Side-chain changes in a minibinder against a DUF4145 domain-containing protein

The target is a DUF4145 domain-containing protein from Planctomycetaceae, or possibly one domain of it: MEIANNILIAALDDMRGGYLVGMKELVEAEIFSDFMDQAEELYSKGYHPAAAVVAGCVLEDALRKLCEQQSKIELRDKPKLSWMNDRLKEHDIYNMLTHKKITANAELRNKAAHGEWEEFDKDDVKEMMSSINTFMQKHFG

The starting binder has 84 residues: MSFSSSSSSGFSSMSLFERFEDMRREKKEYKREQQLEFQSRILNREEEDIKEDLNDDDENKEENRPKQLPVLPILYLLFKPRSQ

A model of the two together, with the target as the first chain:
């Protein structure tokens, strides 16, 4: 009787441990999706530069998570997006075409953040967000 | 079977329910923490990473480059912290 209760409690604790690991991964994907939804809302309200900044930051955080998943990549303190992009391509996490798309999206995010809004338009931001959504679905989804 | 009845007493049921509620609370707290961290990174990225990227990349665009980040006020309003 007491032994059976202890076995049940131990099994529940083991299930809780596995749940917590899976829960953290699920929450991280939910965070990316939530902020991409916020970027879409900003875009629809006429704030496409802000949408580009939010979407670009989602992309940057996604690259960080991909680097953390690679035991061969030693993450530096405060790694730059370009450094992570290069490392992920070098380790064949994605190909050169994807690397070039990420580079272009990073540049667009920087122009949006710096007020260089004459260098792009709403269609450029829409394409950027679509590209990032596709990337996120491929690697996290 | 009657052995299971002692484990199915009201105290046992409340313990299992309490464990489920703890798991739900942990998820909610973890998600809130991660959301706040992400928002903080967006708001603070400009002061550190943009300065490094601009100086590292080139200097030939300084005249057309605004020093402040015009989108930050909009992002700050969007990410306004809710009272606890």
């Amino acid at each position: 009787m007491e032994i059976a209760n202890n076995i049940l409690i131990a099994a529940l604790d083991d299930m809780r441990g596995g749940y917590l690991v899976g829960m953290k991964e699920l929450v991280e994907a939910e965070i990316f999706s939530d902020f991409m939804d916020q970027a879409e809302e900003l875009y629809s309200k006429g704030y496409h530069p802000a949408a580009a900044v939010v979407a670009g930051c989602v992309l940057e955080d996604a690259l960080r998570k991909l680097c953390e998943q690679q035991s061969k990549i030693e993450l530096r303190d405060k790694p730059k997006l370009s450094w992570m992009n290069d490392r992920l391509k070098e380790h064949d996490i994605y190909n050169m075409l994807t690397h070039k798309k990420i580079t272009a999206n990073a540049e667009l995010r920087n122009k949006a953040a710096h007020g260089e809004w004459e260098e792009f338009d709403k269609d450029d931001v829409k394409e950027m967000m679509s590209s990032i959504n596709t990337f996120m679905q491929k690697h996290f989804g | 079977m009657s052995f299971s009845s002692s484990s199915s007493s009201g105290f046992s049921s409340m313990s299992l329910f309490e464990r489920f509620e703890d798991m739900r609370r942990e998820k909610k707290e973890y998600k809130r923490e991660q959301q706040l961290e992400f928002q903080s990174r967006i708001l603070n990225r400009e002061e550190e990473d943009i300065k490094e990227d601009l100086n590292d990349d080139d200097e030939n665009k300084e005249e057309n480059r605004p020093k402040q980040l015009p989108v930050l006020p909009i992002l700050y309003l969007l990410f306004k912290p809710r009272s606890q």

The site is mostly helical. The binder's first helix runs from target R16 and Y19, past V27, I31 and F35, to C57, D61 and R109, while its second helix meets target Y47, A50 and W117. All structures and binding outcomes here come from prediction rather than measurement. Mutations always refer to the binder, and each variant is built on and compared with the baseline, the best design so far.

The first variant is F38N + K61E. Binder F38 lies against target F35, C57, V58 and D61, while K61 has no stable partner. The variant is predicted to bind far more loosely than the baseline and is discarded. No reliable pose emerges, but a small polar asparagine is plausibly a poor cover for this largely nonpolar patch. The charge reversal may also contribute.

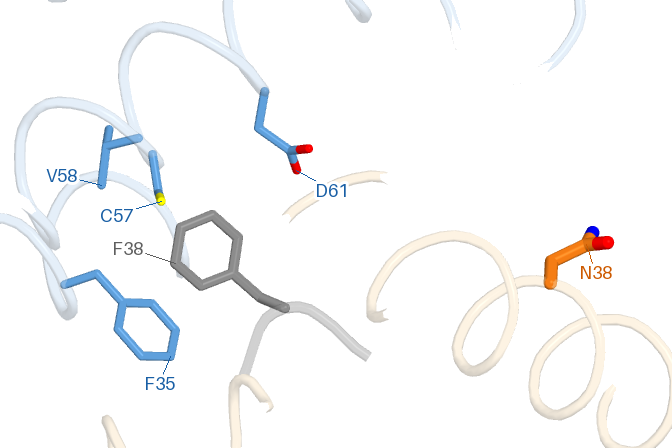
F38N is laid onto the earlier pose, with the old side chain gray, the new one orange, and target F35, C57, V58 and D61 blue. Here and below, any dashes link polar atoms that lie close in one sampled model; the text counts only contacts that most of the models share.

In M23N + R45S + L69W, the methionine contacts target R16 and Y19, the arginine pairs with target E60 beside R109, and the leucine grazes target H114. The prediction is neutral for binding, so the baseline stands. N23 hydrogen-bonds to target R16 and retains Y19, S45 only brushes target C57, and W69 meets target V53 and A113. These gains may offset lost salt bridges, including that of binder E46 to target R109.

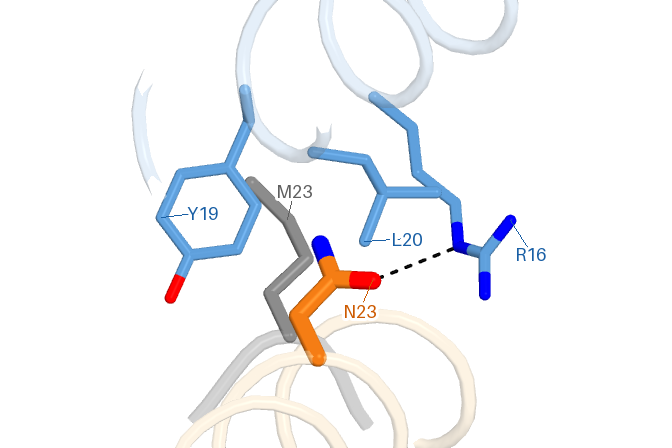
M23N is shown with target R16, Y19 and L20.

Consider Q34W + I50T, where the glutamine rests on target I31 and the isoleucine makes no lasting contact. The pair is predicted to hurt binding and is dropped. Tryptophan may be too bulky here, although without a dependable pose this is conjecture.

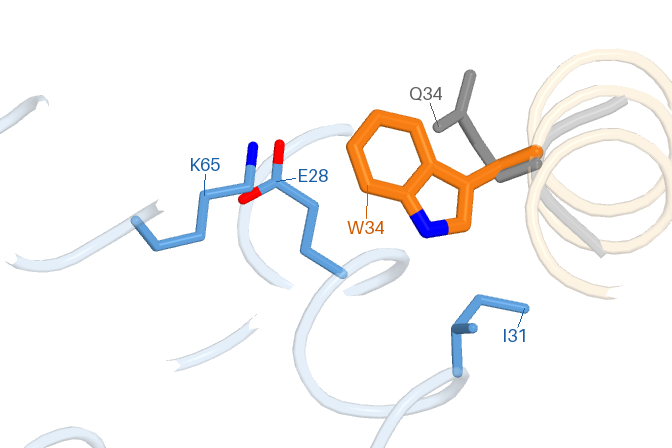
Q34W is shown with target E28, I31 and K65.

M23V + R41Y + I42W replaces the methionine on target R16 and Y19, an arginine bridging to target D61 near R64, and an isoleucine on target C57. The expectation is weaker binding, and the baseline stays. The variant cannot be placed with confidence. Loss of the salt bridge, aromatic crowding and valine's low helix propensity are all possible causes.

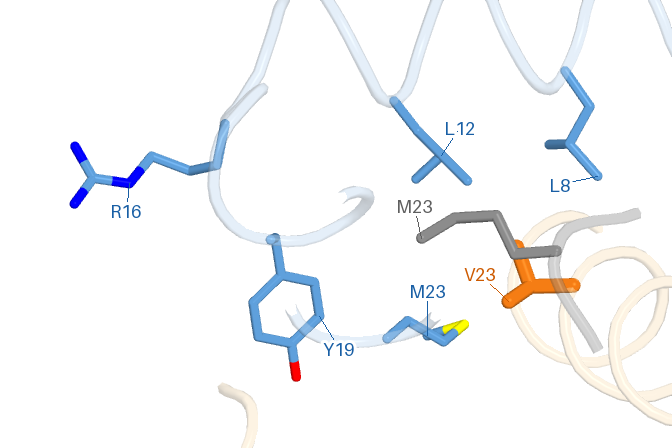
M23V is shown with target L12, R16, Y19 and M23.

D53V alters a first-helix aspartate with no consistent target contact. Taken on its own, it appears to favor binding in the model, and the variant becomes the baseline. The valine has no consistent partner in this structure either, so the contacts do not explain the gain.

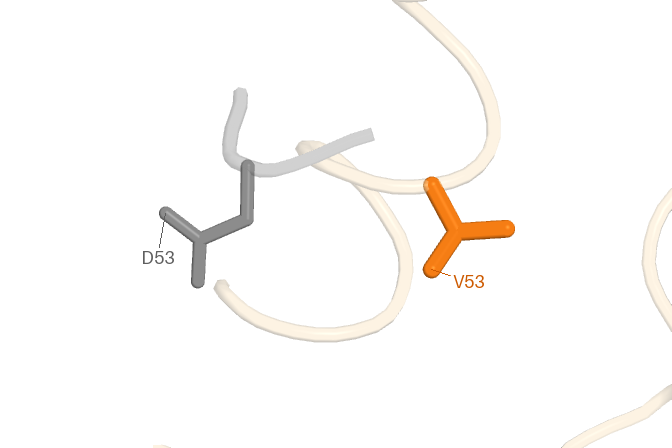
D53V is shown with the old binder laid onto the new pose and no target residue near enough to draw.

Q35T + P70E changes a glutamine on target I31 and a proline on target W117. Computed binding is tighter than the baseline's, and both mutations are kept. T35 lies against target F35, and E70 stays on target W117. Binder N64 and K67 now reach target G115 and W117, respectively, and binder Q68 hydrogen-bonds to the backbone of target A113. Removing proline may let the second helix settle closer, but neither mutation is tested alone.

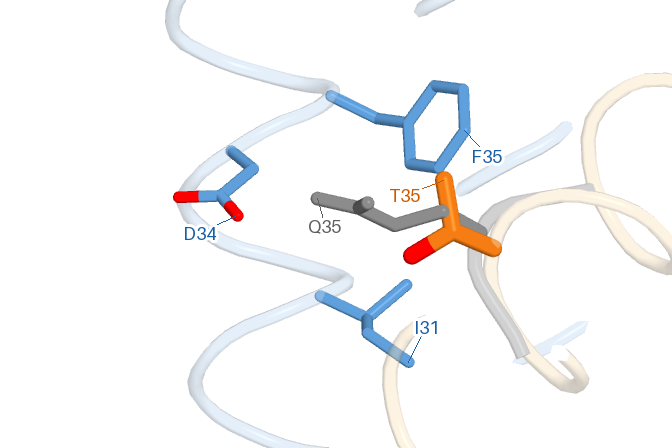
Q35T is shown with target I31, D34 and F35.

Q34M + R41D returns to the glutamine on target I31 and the arginine paired with target D61. It counts as a loss for predicted binding and is set aside. M34 only skims target I31 and K65, D41 finds no partner, and binder R45 takes up the bridge to target D61. An aspartate near that acidic residue probably turns attraction into repulsion.

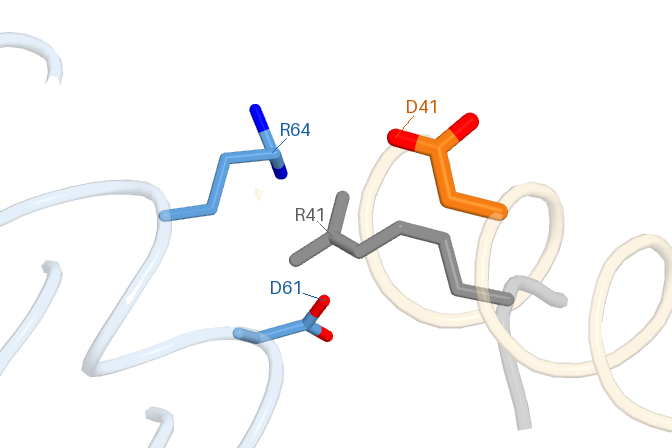
R41D is shown with target D61 and R64.

Next comes R45M + K67Y. The arginine pairs with target E60 and leans on R109, while the lysine lies along target G115 and W117 and pairs with E118. This combination hurts modelled binding severely and is rejected. M45 contacts target V53 and R109, Y67 contacts target A113, and binder D49 loses target A113 and H114. The new packing seemingly cannot repay the lost salt bridges and contacts, though each mutation's share is unknown.

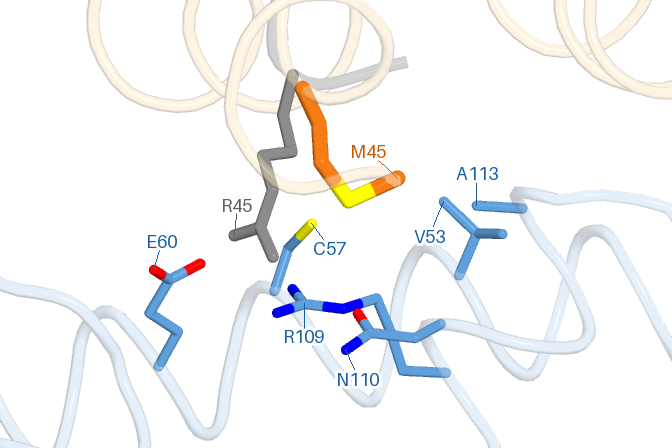
R45M is shown with target V53, C57, E60 and R109.

In F38L + N64K + R82K, the phenylalanine covers target F35, C57, V58 and D61, the asparagine touches target G115, and the loop arginine has no regular partner. The mutations are expected to strengthen binding, and all are carried forward. L38 meets target F32, F35 and D61, while K64 extends along target H114, G115 and E116, forming a salt bridge with the glutamate. K82 remains unengaged. Leucine likely preserves the nonpolar cover while K64 adds a complementary charge.

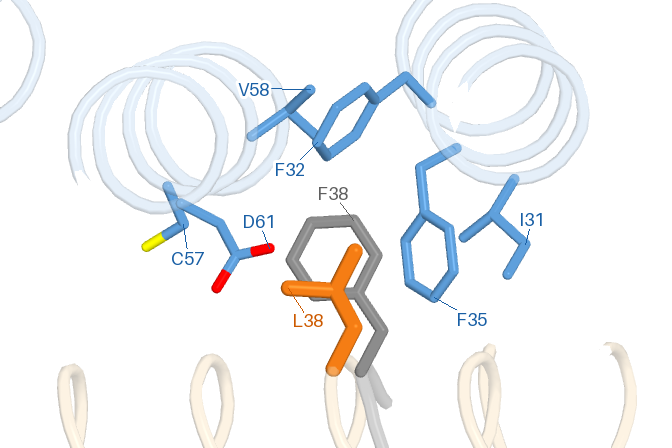
F38L is shown with target F32, F35, C57, V58 and D61.

S4L + E46K changes a loop serine without stable contacts and a glutamate lightly touching target V53, R109 and A113. Taken together, they appear to disfavor binding strongly in the prediction, and neither is kept. Neither new side chain engages the target, binder R45 loses target C57 and E60, and binder K51 approaches target K78. Added positive charge near target R109 may displace this stretch of helix.

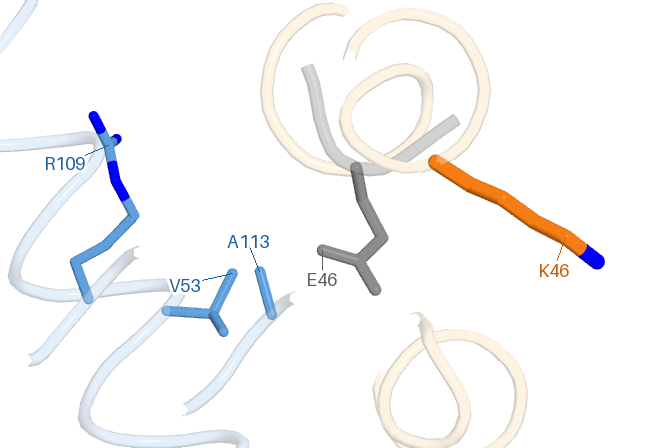
E46K is shown with target V53, R109 and A113.

In R45F + D49A, the arginine contacts target C57 and bridges to E60, but sits against the similarly charged R109. The aspartate pairs with target R109, touches A113 and hydrogen-bonds to H114. The variant is predicted to bind more tightly and becomes the baseline. F45 lies across target C57, R109 and A113, A49 fits against target A113 and H114, and binder E46 gains target A113. Close nonpolar packing apparently suits this patch better than the charged network, though the credit belongs to the pair.

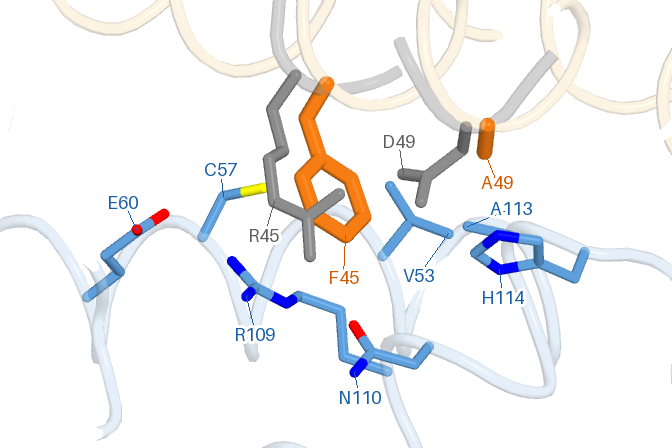
R45F + D49A is shown with target C57, E60, R109, A113 and H114.

F11Y + M23I + A49G alters an unengaged loop phenylalanine, the methionine on target Y19, and the alanine on target A113 and H114. The computed verdict is a loss for binding, leaving the baseline in place. Y11 reaches target I9 and I23 adds target R16 and L20, but G49 hardly reaches the alanine's partners. Glycine removes a methyl group and tends to destabilize helices, which may outweigh the added contacts.

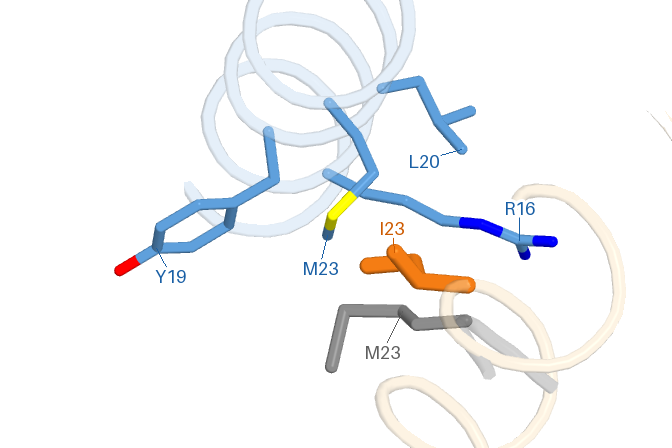
M23I is shown with target R16, Y19, L20 and M23.

Consider now E33Q, at a first-helix glutamate with no persistent target contact. Predicted binding hardly changes, and the mutation is not adopted. Glutamine is likewise unengaged, which probably explains the tolerance, although binder F11 picks up target I9 elsewhere.

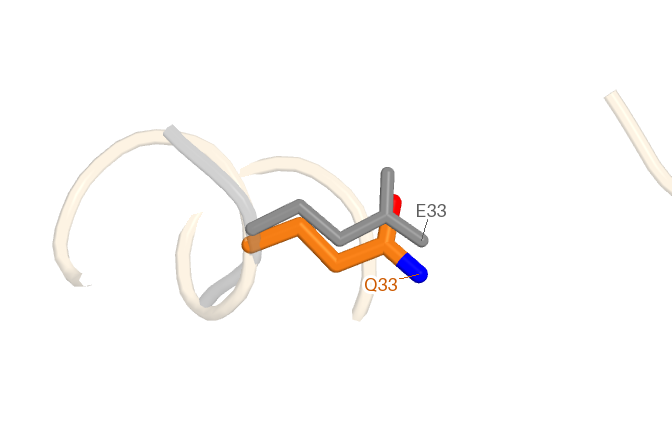
E33Q is shown with no target residue near enough to draw.

S6L + K27H + D57G changes loop residues lacking stable partners and a lysine lying on target M23 and V27. The expectation is essentially unchanged binding, so the baseline remains. H27 keeps the lysine's partners and the loop positions stay free, suggesting that histidine supplies comparable packing. Binder Y30 loses its hydrogen bond to target E28 without evident net cost.

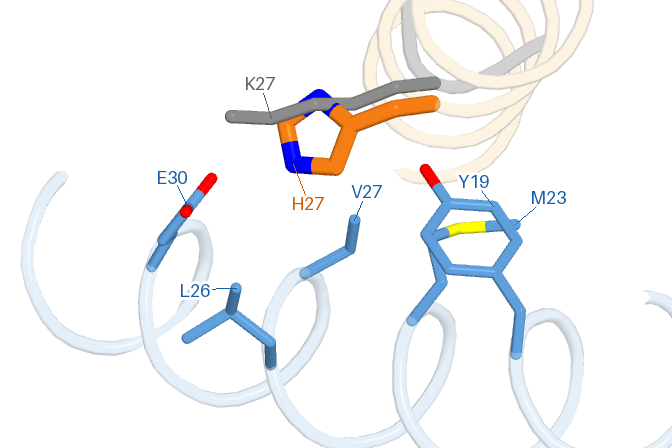
K27H is shown with target M23, V27 and E30.

S4L revisits the uncontacted loop serine. On its own, it appears binding-neutral in the model and is not retained. Leucine finds no lasting partner either. This implicates E46K in the earlier large loss, although the baseline has since changed.

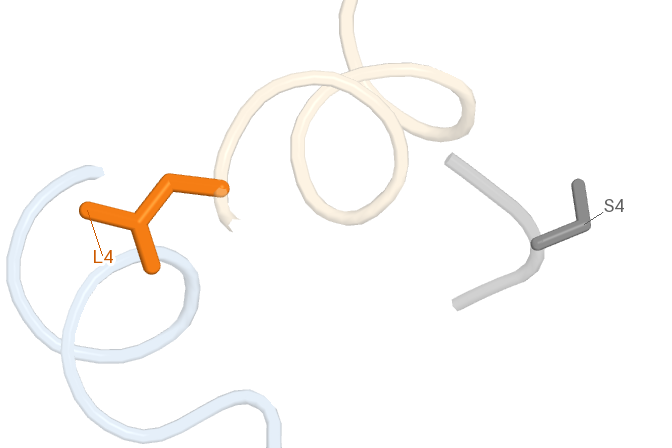
S4L is shown with the old binder laid onto the new pose and no target residue within drawing range.

E48D shortens a glutamate that has no stable target contact in the baseline. Predicted binding is on par with that design, which stays. Aspartate keeps the charge and also lacks a partner, so the interface presumably changes little.

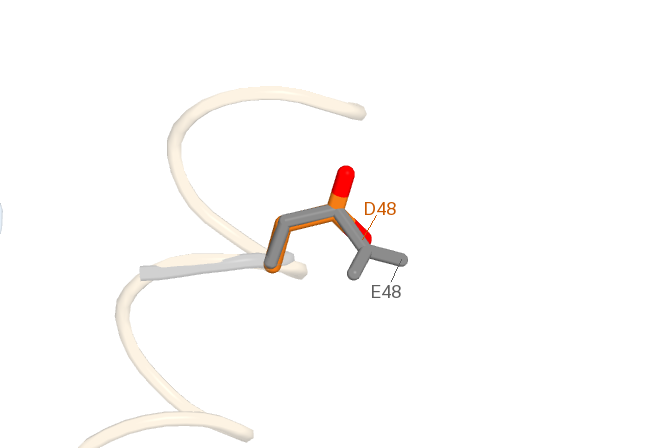
E48D is shown without target residues, none being close enough.

In K27R + L75F, the lysine rests on target M23 and V27, and the leucine just reaches target A50, V53 and V54. The pair ranks as a loss for predicted binding and is discarded. R27 keeps the same partners and F75 presses more fully on the leucine's, but binder A49 loses target H114 and binder K64 loses target G115. The larger ring may wedge neighboring parts of the interface apart, though K27R cannot be excluded.

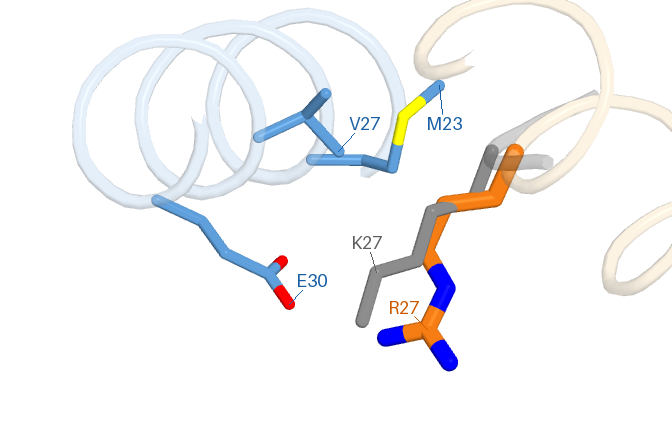
K27R is shown with target M23, V27 and E30.

The best design overall carries Q35T + F38L + R45F + D49A + D53V + N64K + P70E + R82K. It is predicted to bind far better than the start, with a confidently modelled interface in which binder V53 now touches target H114.

Its sequence is: MSFSSSSSSGFSSMSLFERFEDMRREKKEYKREQTLELQSRILNFEEEAIKEVLNDDDENKEEKRPKQLEVLPILYLLFKPKSQ

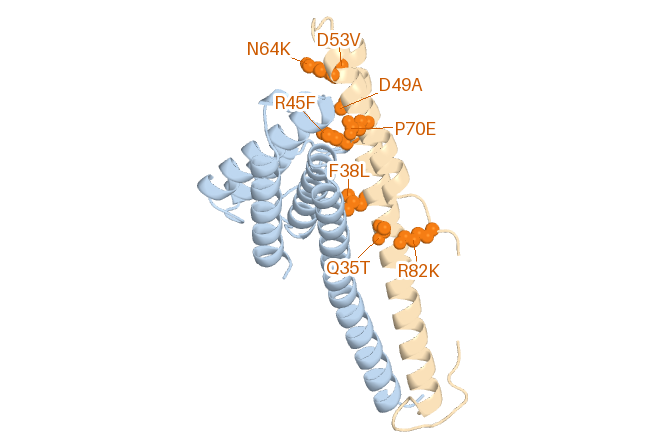
The final complex is shown with the target pale blue, the binder pale orange, and side chains differing from the start as orange spheres.

Against this target, the predictions favor a long, largely nonpolar helical face bordered by complementary charges. Binder T35, L38, I42 and F79 gather around target F35, with position 38 apparently needing a hydrophobic side chain that need not be aromatic. Phenylalanine at 45 together with alanine at 49 suits the surface formed by target C57, R109, A113 and H114. Binder E26 supplies an acid for target R16, while binder K31 and R41 supply bases for target E30, D34 and D61. On the second helix, the favored design has lysines at 64 and 67 facing target E116 and E118, and glutamate rather than proline at 70.

The predictions disfavor variants with a small polar residue at binder position 38, lysine at 46, glycine at 49, a bulky ring at 75, or replacements for Q34, R41 or K67, although each caution rests on combined mutations. Changes at the unengaged positions 4, 33 and 48 make little difference. Added packing seems to improve predicted binding only when the neighboring interface can accommodate it.